# Design review: a minibinder for a thioredoxin family protein

The target is a thioredoxin family protein from Gammaproteobacteria.

Target sequence: MRIVEHLGQIEQTITEHRIVLLYVQAPNCGVCRVFLERVQGMEADFDDVQFIQANIADVPNIAGRFHVLTAPAVLVFLSGKEIYRGARYLKLDEIKEVLQDCQGV

Starting binder sequence: SNYKNVYPAGDKAIRRNIREIMKEIEKKLPKAPARIRKRYYKLRDLFENGKLSKAEKRLVRADLMEVLNEIEALQ

The predicted pose of the binder on its target:
């Protein structure tokens, strides 16, 4: 899963790819590693989805730009527009269904 | 209520969530600027008459949430 370190990379990815999953993590987040591995496990099943990850500590103003208040967070963008977010207690079956729905457009 | 923070799975649940958002907008719509009311009615027509896929419904939901957030910011 590609690591992004600048807001410009995130914005460019959202613009250039039809379906984007952004995984947002934070330092000292015990559950973030477990959920990251689970989300990464989806990547092979969704070859038309661009998966990117960012750490709040490494990306200035990501929390302000995307209104991310808690970690971990998953945001899904379809044609440049945020159509899903989950935070704290990520629901992997829900994320999978949202990605499948996006594939049917 | 929790309609804003729920991203439901399944076509029936998505439609119900969108209708909840539309109800909240319509309560506030009479005090909204004409620009916002016009955008809302276009989105409502698209939802009710557009025969949308689930992905397209999720896009309409996102646009409706933008409308609701804008109305609430003005009040």
């Amino acid at each position: 899963m590609r690591i992004v370190e600048h807001l410009g990379q995130i914005e460019q990815t959202i613009t250039e790819h039809r379906i984007v999953l952004l995984y947002v993590q934070a330092p000292n987040c015990g559950v973030c590693r477990v959920f990251l591995e689970r989300v990464q496990g989806m990547e092979a099943d969704f070859d038309d989805v661009q998966f990117i990850q960012a750490n709040i500590a490494d990306v200035p103003n990501i929390a302000g730009r995307f209104h991310v208040l808690t970690a971990p967070a998953v945001l899904v963008f379809l044609s440049g527009k945020e159509i899903y977010r989950g935070a704290r207690y990520l629901k992997l079956d829900e994320i999978k269904e949202v990605l499948q729905d996006c594939q049917g457009v | 209520s929790n309609y804003k923070n729920v991203y439901p799975a399944g076509d029936k649940a998505i439609r119900r969530n969108i209708r909840e958002i539309m109800k909240e907008i319509e309560k506030k719509l009479p005090k909204a600027p004409a620009r916002i009311r016009k955008r809302y009615y276009k989105l409502r027509d698209l939802f009710e008459n557009g025969k949308l896929s689930k992905a397209e419904k999720r896009l309409v939901r996102a646009d409706l949430m933008e409308v609701l957030n804008e109305i609430e910011a003005l009040q």

All structures and binding outcomes here are computed predictions, and none has been measured in an experiment.

Step 1. The binder takes two substitutions, Y7M in a loop and L59Y in helix 3. In the starting design, which is the first baseline, Y7 lies against the target's I83, Y84 and R85, and L59 rests on the target's L78 and K81. The variant scores far below the baseline. It has no reliable predicted placement on the target, so its contacts cannot be read. Losing the ring at position 7 or crowding position 59 could each be responsible.

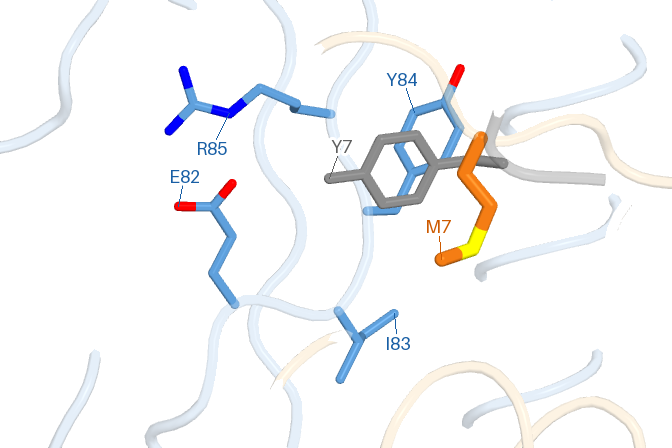
Y7M beside target residues E82, I83, Y84 and R85, with the old side chain in gray, the new one in orange and the target's residues in blue. These views use one predicted model apiece and draw its polar contacts as dashes; a bond that most other predictions lack is treated as absent in the text.

Step 2. K54H changes a helix 3 lysine that forms salt bridges with the target's E97 and D101 and also packs against D101. Computed binding goes down, and the binder's position becomes uncertain. Histidine is shorter than lysine and mostly uncharged at neutral pH, so it is probably a poor partner for two carboxylates. Because the substitution comes alone, this is direct evidence that the prediction prefers lysine here.

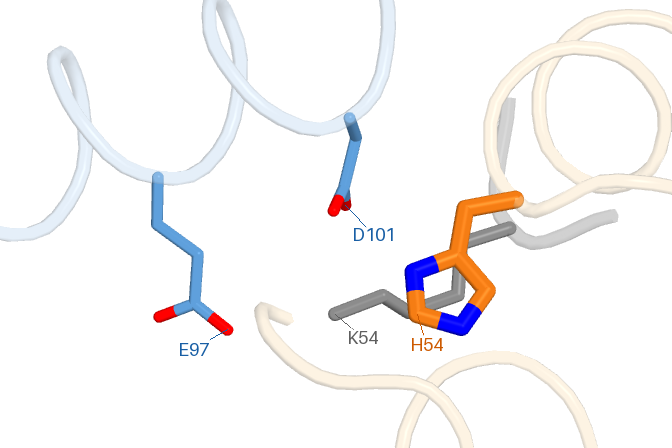
K54H with target residues E97 and D101.

Step 3. R58Q and L59V alter neighbors in helix 3. The binder's R58 lies on the target's I83 and pairs with its D101, while L59 covers the target's L78 and K81. The result scores below the baseline, again without a dependable pose. Glutamine cannot form the salt bridge, and valine has less reach than leucine and sits less comfortably in a helix. Either change may loosen the fit.

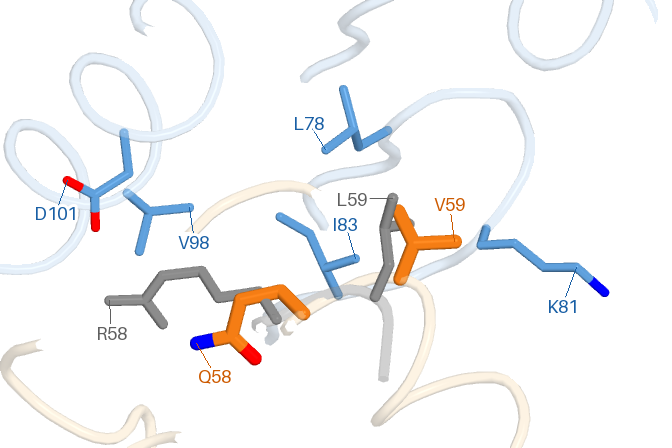
R58Q and L59V with target residues L78, K81, I83, V98 and D101.

Step 4. K54Y and L59W put aromatic rings in helix 3, replacing the lysine that bridges the target's E97 and D101 and the leucine on its L78 and K81. Computed binding goes down sharply, and no trustworthy arrangement of the two chains emerges. Step 2 suggests that giving up the lysine is costly in itself. Tryptophan may also be too large for position 59, though this pair cannot establish that.

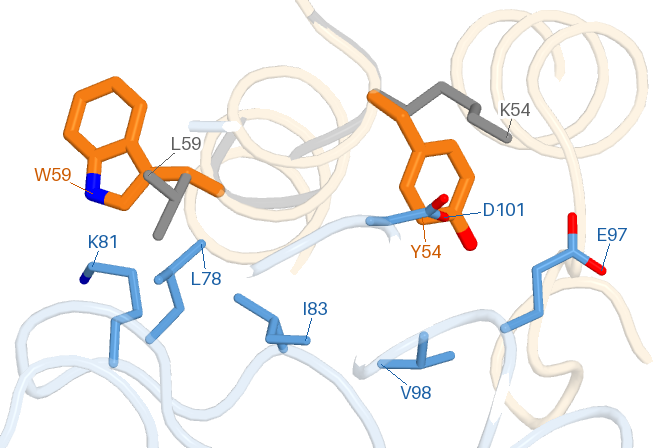
K54Y and L59W, laid onto the earlier design's pose, with target residues L78, K81, I83, E97, V98 and D101.

Step 5. R58Y replaces the helix 3 arginine that packs on the target's I83 and forms a salt bridge with its D101. This variant scores far above the baseline and takes its place. Y58 keeps the contact with I83, adds packing on the target's V98 and D101, and hydrogen bonds to D101. Tyrosine seems to suit a site that is both greasy and acidic, since its ring can cover nonpolar side chains while its hydroxyl serves the carboxylate. Nearby, the binder's G10 backbone gains a hydrogen bond to D101, and its A55 meets the target's C102. Some contacts fall away, including those of the binder's Y7 with I83 and its K54 with the target's E97.

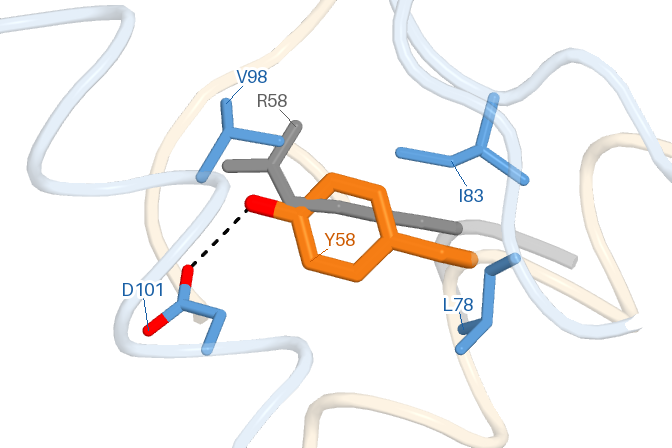
R58Y with target residues L78, I83, V98 and D101.

Step 6. Y58F removes the hydroxyl from the tyrosine that touches the target's I83, V98 and D101, and D63E lengthens a helix 3 aspartate paired with the target's K81. Computed binding goes down by a large margin. E63 keeps the salt bridge, but F58 retains only I83. The binder's loop also rearranges its contacts: Y7 leaves the target's R85 for V98 and D101, A9 loses the target's E94, and G10 loses its bond to D101. The missing hydroxyl is the likelier cause, although D63E may contribute.

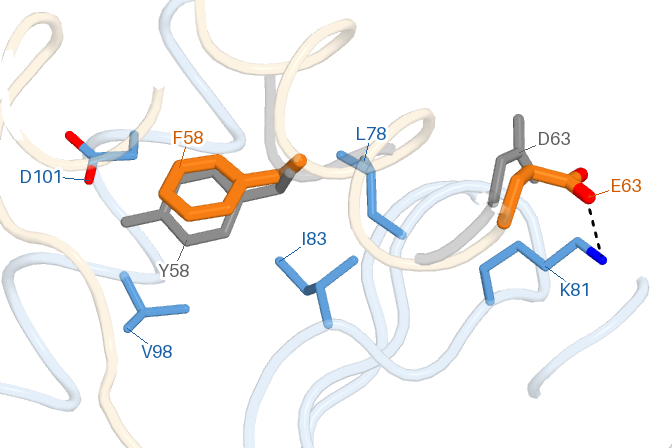
Y58F and D63E with target residues L78, K81, I83, V98 and D101.

Step 7. S53Y changes a binder loop serine that only grazes the target's V105, and L59D changes the leucine on the target's L78 and K81. The pair scores well below the baseline, with no convincing bound pose. An aspartate might in principle pair with K81, but it would also put a charge against L78 and remove a nonpolar contact. That is a plausible explanation, with the effect of the bulky Y53 unresolved.

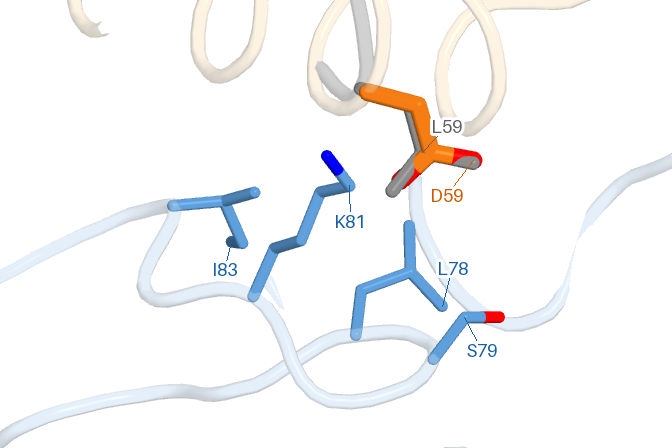
L59D, laid onto the earlier design's pose, with target residues L78, S79, K81 and I83.

Step 8. Y7K and G10N both fall in the binder's loop, where Y7 now rests on the target's Y84 and R85 and the G10 backbone bonds to its D101. Computed binding goes down. K7 holds only Y84, and N10 finds no lasting partner. The binder's A9 also loses the target's E94, and its Y58 loses V98. A flexible, positive lysine is probably a weaker match than a flat ring for a surface that includes an arginine, and the lost backbone bond may add to the cost.

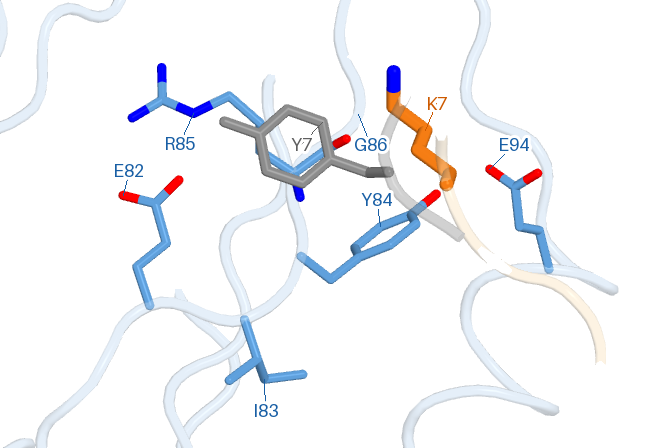
Y7K with target residues E82, I83, Y84, R85, G86 and E94.

Step 9. Y7K is combined with A55V, exchanging the loop tyrosine on the target's Y84 and R85 and the helix 3 alanine on its C102. This design scores far below the baseline. K7 reaches the target's Y84, R85 and E94, and V55 still meets C102. However, the binder's A9, G10 and Y58 lose their respective contacts with E94, D101 and V98. Those same losses occur in step 8, which suggests that the shared lysine unsettles the loop, though the valine could deepen the drop.

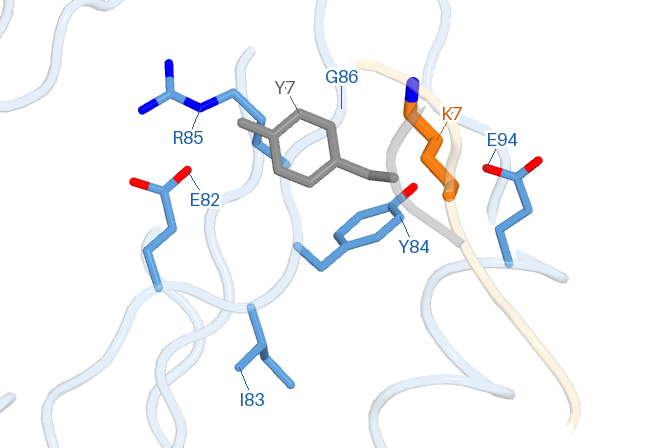
Y7K, from the variant that also carries A55V, with target residues E82, I83, Y84, R85, G86 and E94.

Step 10. A9I enlarges a binder loop alanine that touches the target's E94, and S53D adds a charge at the serine that brushes its V105. The variant scores below the baseline. I9 spreads across the target's Y84, E94, E97 and V98, and the binder's Y7 gains contacts with the target's E82 and I83. D53 only skims the target's G104 and V105, while the G10 bond to D101 and the Y58 contact with V98 disappear. The wider packing does not explain the decline. Those losses might, as might an added negative charge near an acidic target helix.

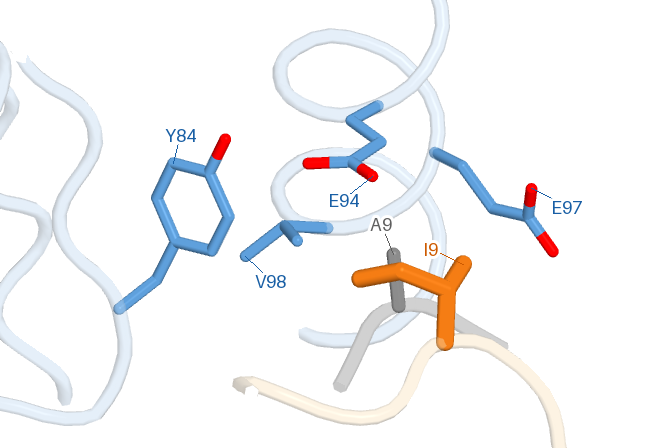
A9I with target residues Y84, E94, E97 and V98.

Step 11. D63S and E66M remove two acidic side chains from helix 3. D63 pairs with the target's K81, whereas E66 has no steady partner in this baseline. Computed binding goes down steeply, and the prediction cannot place the binder with confidence. The likely reason is that neither replacement can balance the charge on K81. D63 is the stronger suspect because it holds the salt bridge, but the two substitutions are not separated.

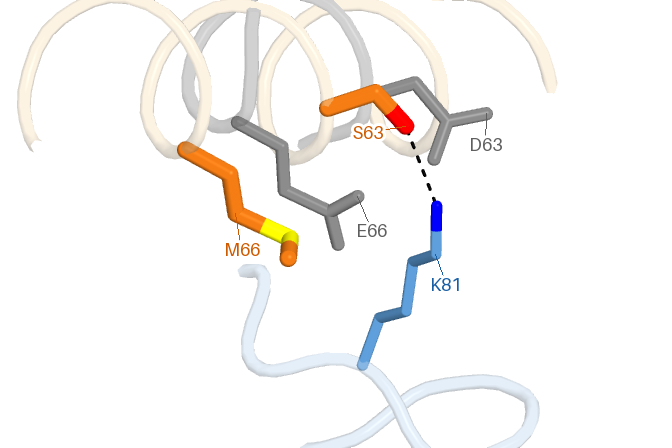
D63S and E66M with target residue K81.

Step 12. A9H replaces the loop alanine on the target's E94, and Y58R returns arginine to the position where tyrosine engages its I83, V98 and D101. The outcome is a score far below the baseline. H9 packs on the target's E94 and E97 and hydrogen bonds to E97. R58 resumes its I83 contact and D101 salt bridge but misses V98, and the binder's G10 loses its backbone bond. Given step 5, the reversal at position 58 probably accounts for much of the fall, and the histidine's new contacts do not make up for it.

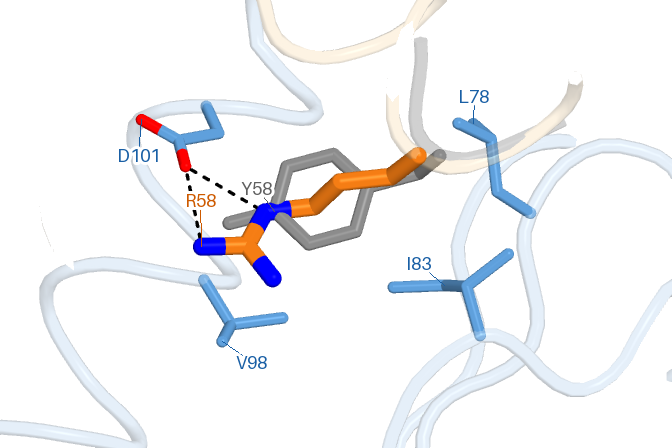
Y58R with target residues L78, I83, V98 and D101.

Step 13. A9I comes with G10K, changing the loop alanine on the target's E94 and the glycine whose backbone bonds to its D101. Computed binding goes up, and this variant becomes the baseline. I9 covers the target's Y84, E94, E97 and V98, and K10 trades the backbone bond for a salt bridge to E97. The binder's K54 regains E97, and its Y7 picks up the target's E82 and I83, although A55 eases off C102 and Y58 off V98. I9 makes the same contacts as in step 10, so the different outcome points to its companion substitution. Adding a positive charge at position 10 plausibly suits this acidic helix better than adding a negative one at 53.

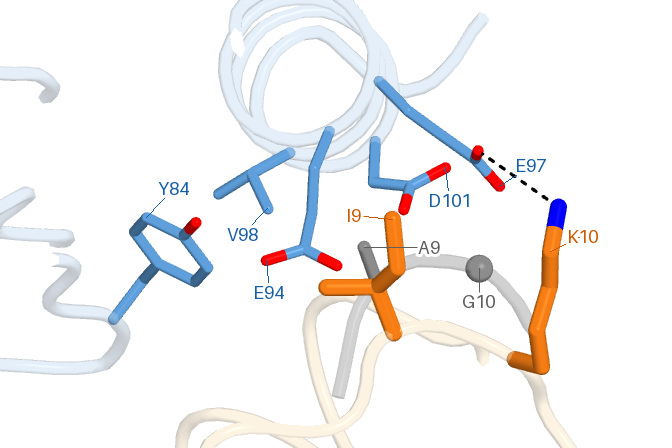
A9I and G10K with target residues Y84, E94, E97, V98 and D101.

Step 14. K54L and E66I swap two charged helix 3 residues for hydrophobic ones. K54 bridges the target's E97 and D101, and in this baseline E66 pairs with its K81. The variant scores far lower and has no reliable pose. Leucine offers the two carboxylates no countercharge, which fits the results with histidine and tyrosine at position 54. Any separate cost of I66 is unknown.

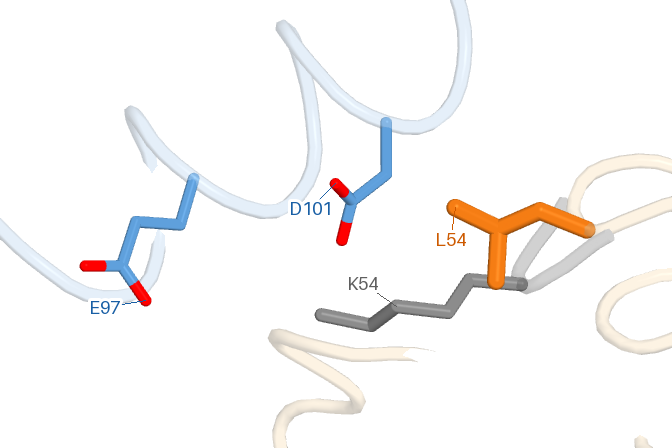
K54L with target residues E97 and D101.

Step 15. A55V, now on its own, enlarges a helix 3 alanine that lightly touches the target's L78, D101 and C102. Computed binding goes down. V55 packs against the target's D101, C102 and V105, so closer contact brings no predicted benefit here. The contacts alone do not explain this. Valine's branched side chain may be awkward in the helix or may hold it slightly away from the target.

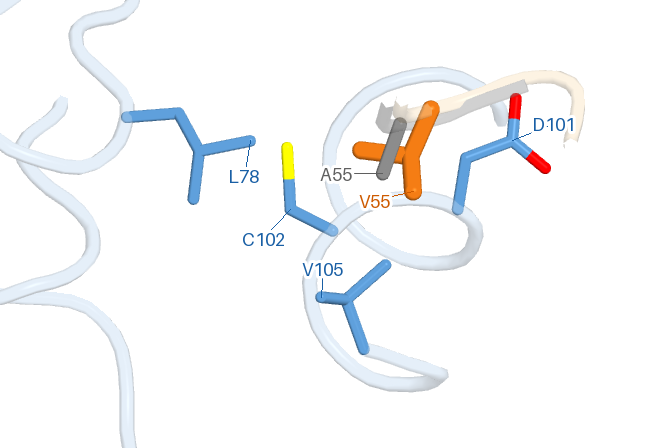
A55V with target residues L78, D101, C102 and V105.

Step 16. A55Y puts a ring at the same alanine, close to the target's L78, D101 and C102. It scores far below the baseline, and the binder no longer settles into a credible position. Together with step 15, this suggests that space is limited, since the predicted penalty grows from valine to tyrosine.

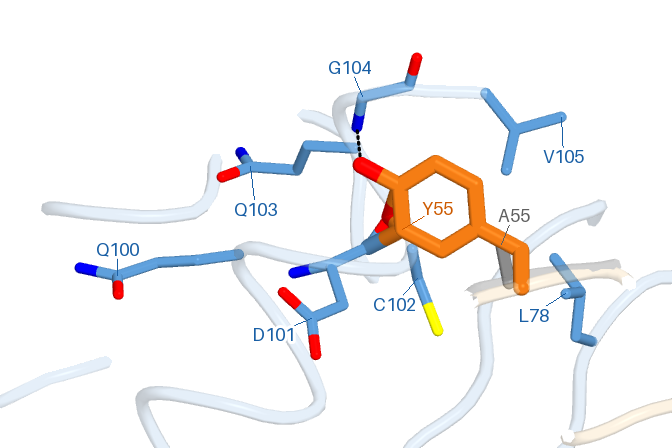
A55Y with target residues L78, Q100, D101, C102, Q103, G104 and V105.

Step 17. Y7W changes the loop tyrosine that hydrogen bonds to the target's E82 and lies on its I83, Y84 and R85. E66A removes the helix 3 glutamate paired with the target's K81. The variant scores above the baseline and is carried forward. W7 packs only on Y84 and R85, and A66 has no persistent contact, so the gain does not come from additional partners. The broader ring may cover those two residues better, and alanine favors a helix. The binder's R39 also no longer sits close to K81, which may relieve repulsion between like charges. Neither substitution can be credited alone.

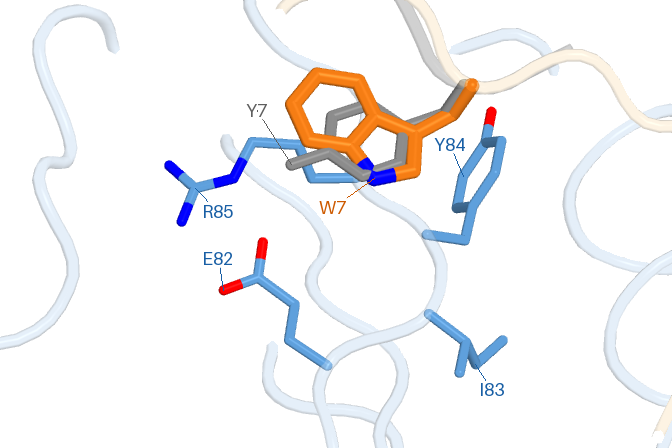
Y7W with target residues E82, I83, Y84 and R85.

The best design overall is the one from step 17, which carries Y7W, A9I, G10K, R58Y and E66A. It scores far above the starting design, and its interface is predicted with confidence.

Final binder sequence: SNYKNVWPIKDKAIRRNIREIMKEIEKKLPKAPARIRKRYYKLRDLFENGKLSKAEKYLVRADLMAVLNEIEALQ

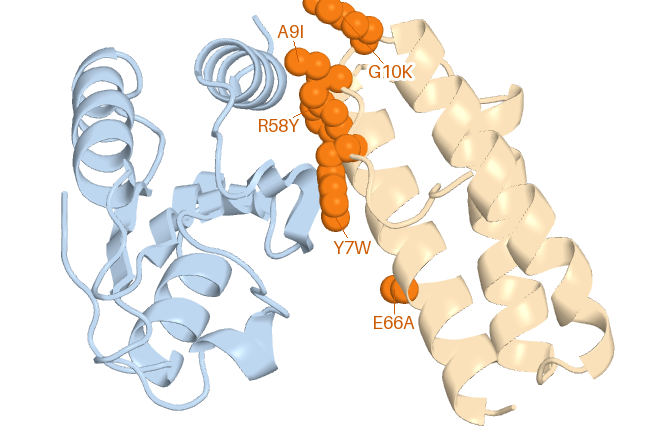
The whole final complex, with the target in pale blue, the binder in pale orange and the side chains that differ from the start as orange spheres.

The predictions favor a binder that covers the target's strand residues L78 and K81 through R85 while bringing positive charge to E97 and D101 on the target's helix. The clearest preferences, each tested by a single substitution, are in the binder's helix 3. They are tyrosine at 58, packing on I83 and hydrogen bonding to D101; lysine at 54, bridging E97 and D101; and a small residue such as alanine at 55.

The remaining preferences rest on paired substitutions and are less certain. In the binder's loop, the predictions favor an aromatic ring at 7 against the target's Y84 and R85. They also favor isoleucine at 9, across Y84, E94, E97 and V98, when it is accompanied by lysine at 10 reaching E97. Around the target's L78 and K81, they favor keeping the binder's L59 for packing and D63 for the salt bridge, while the acid at 66 appears dispensable.

The changes to avoid, on these predictions, are removing the charge at 54, adding bulk at 55 and giving up the tyrosine at 58. Lysine at 7, any of the tested replacements at 59 and stripping both acids from beside the target's K81 also accompany lower computed binding.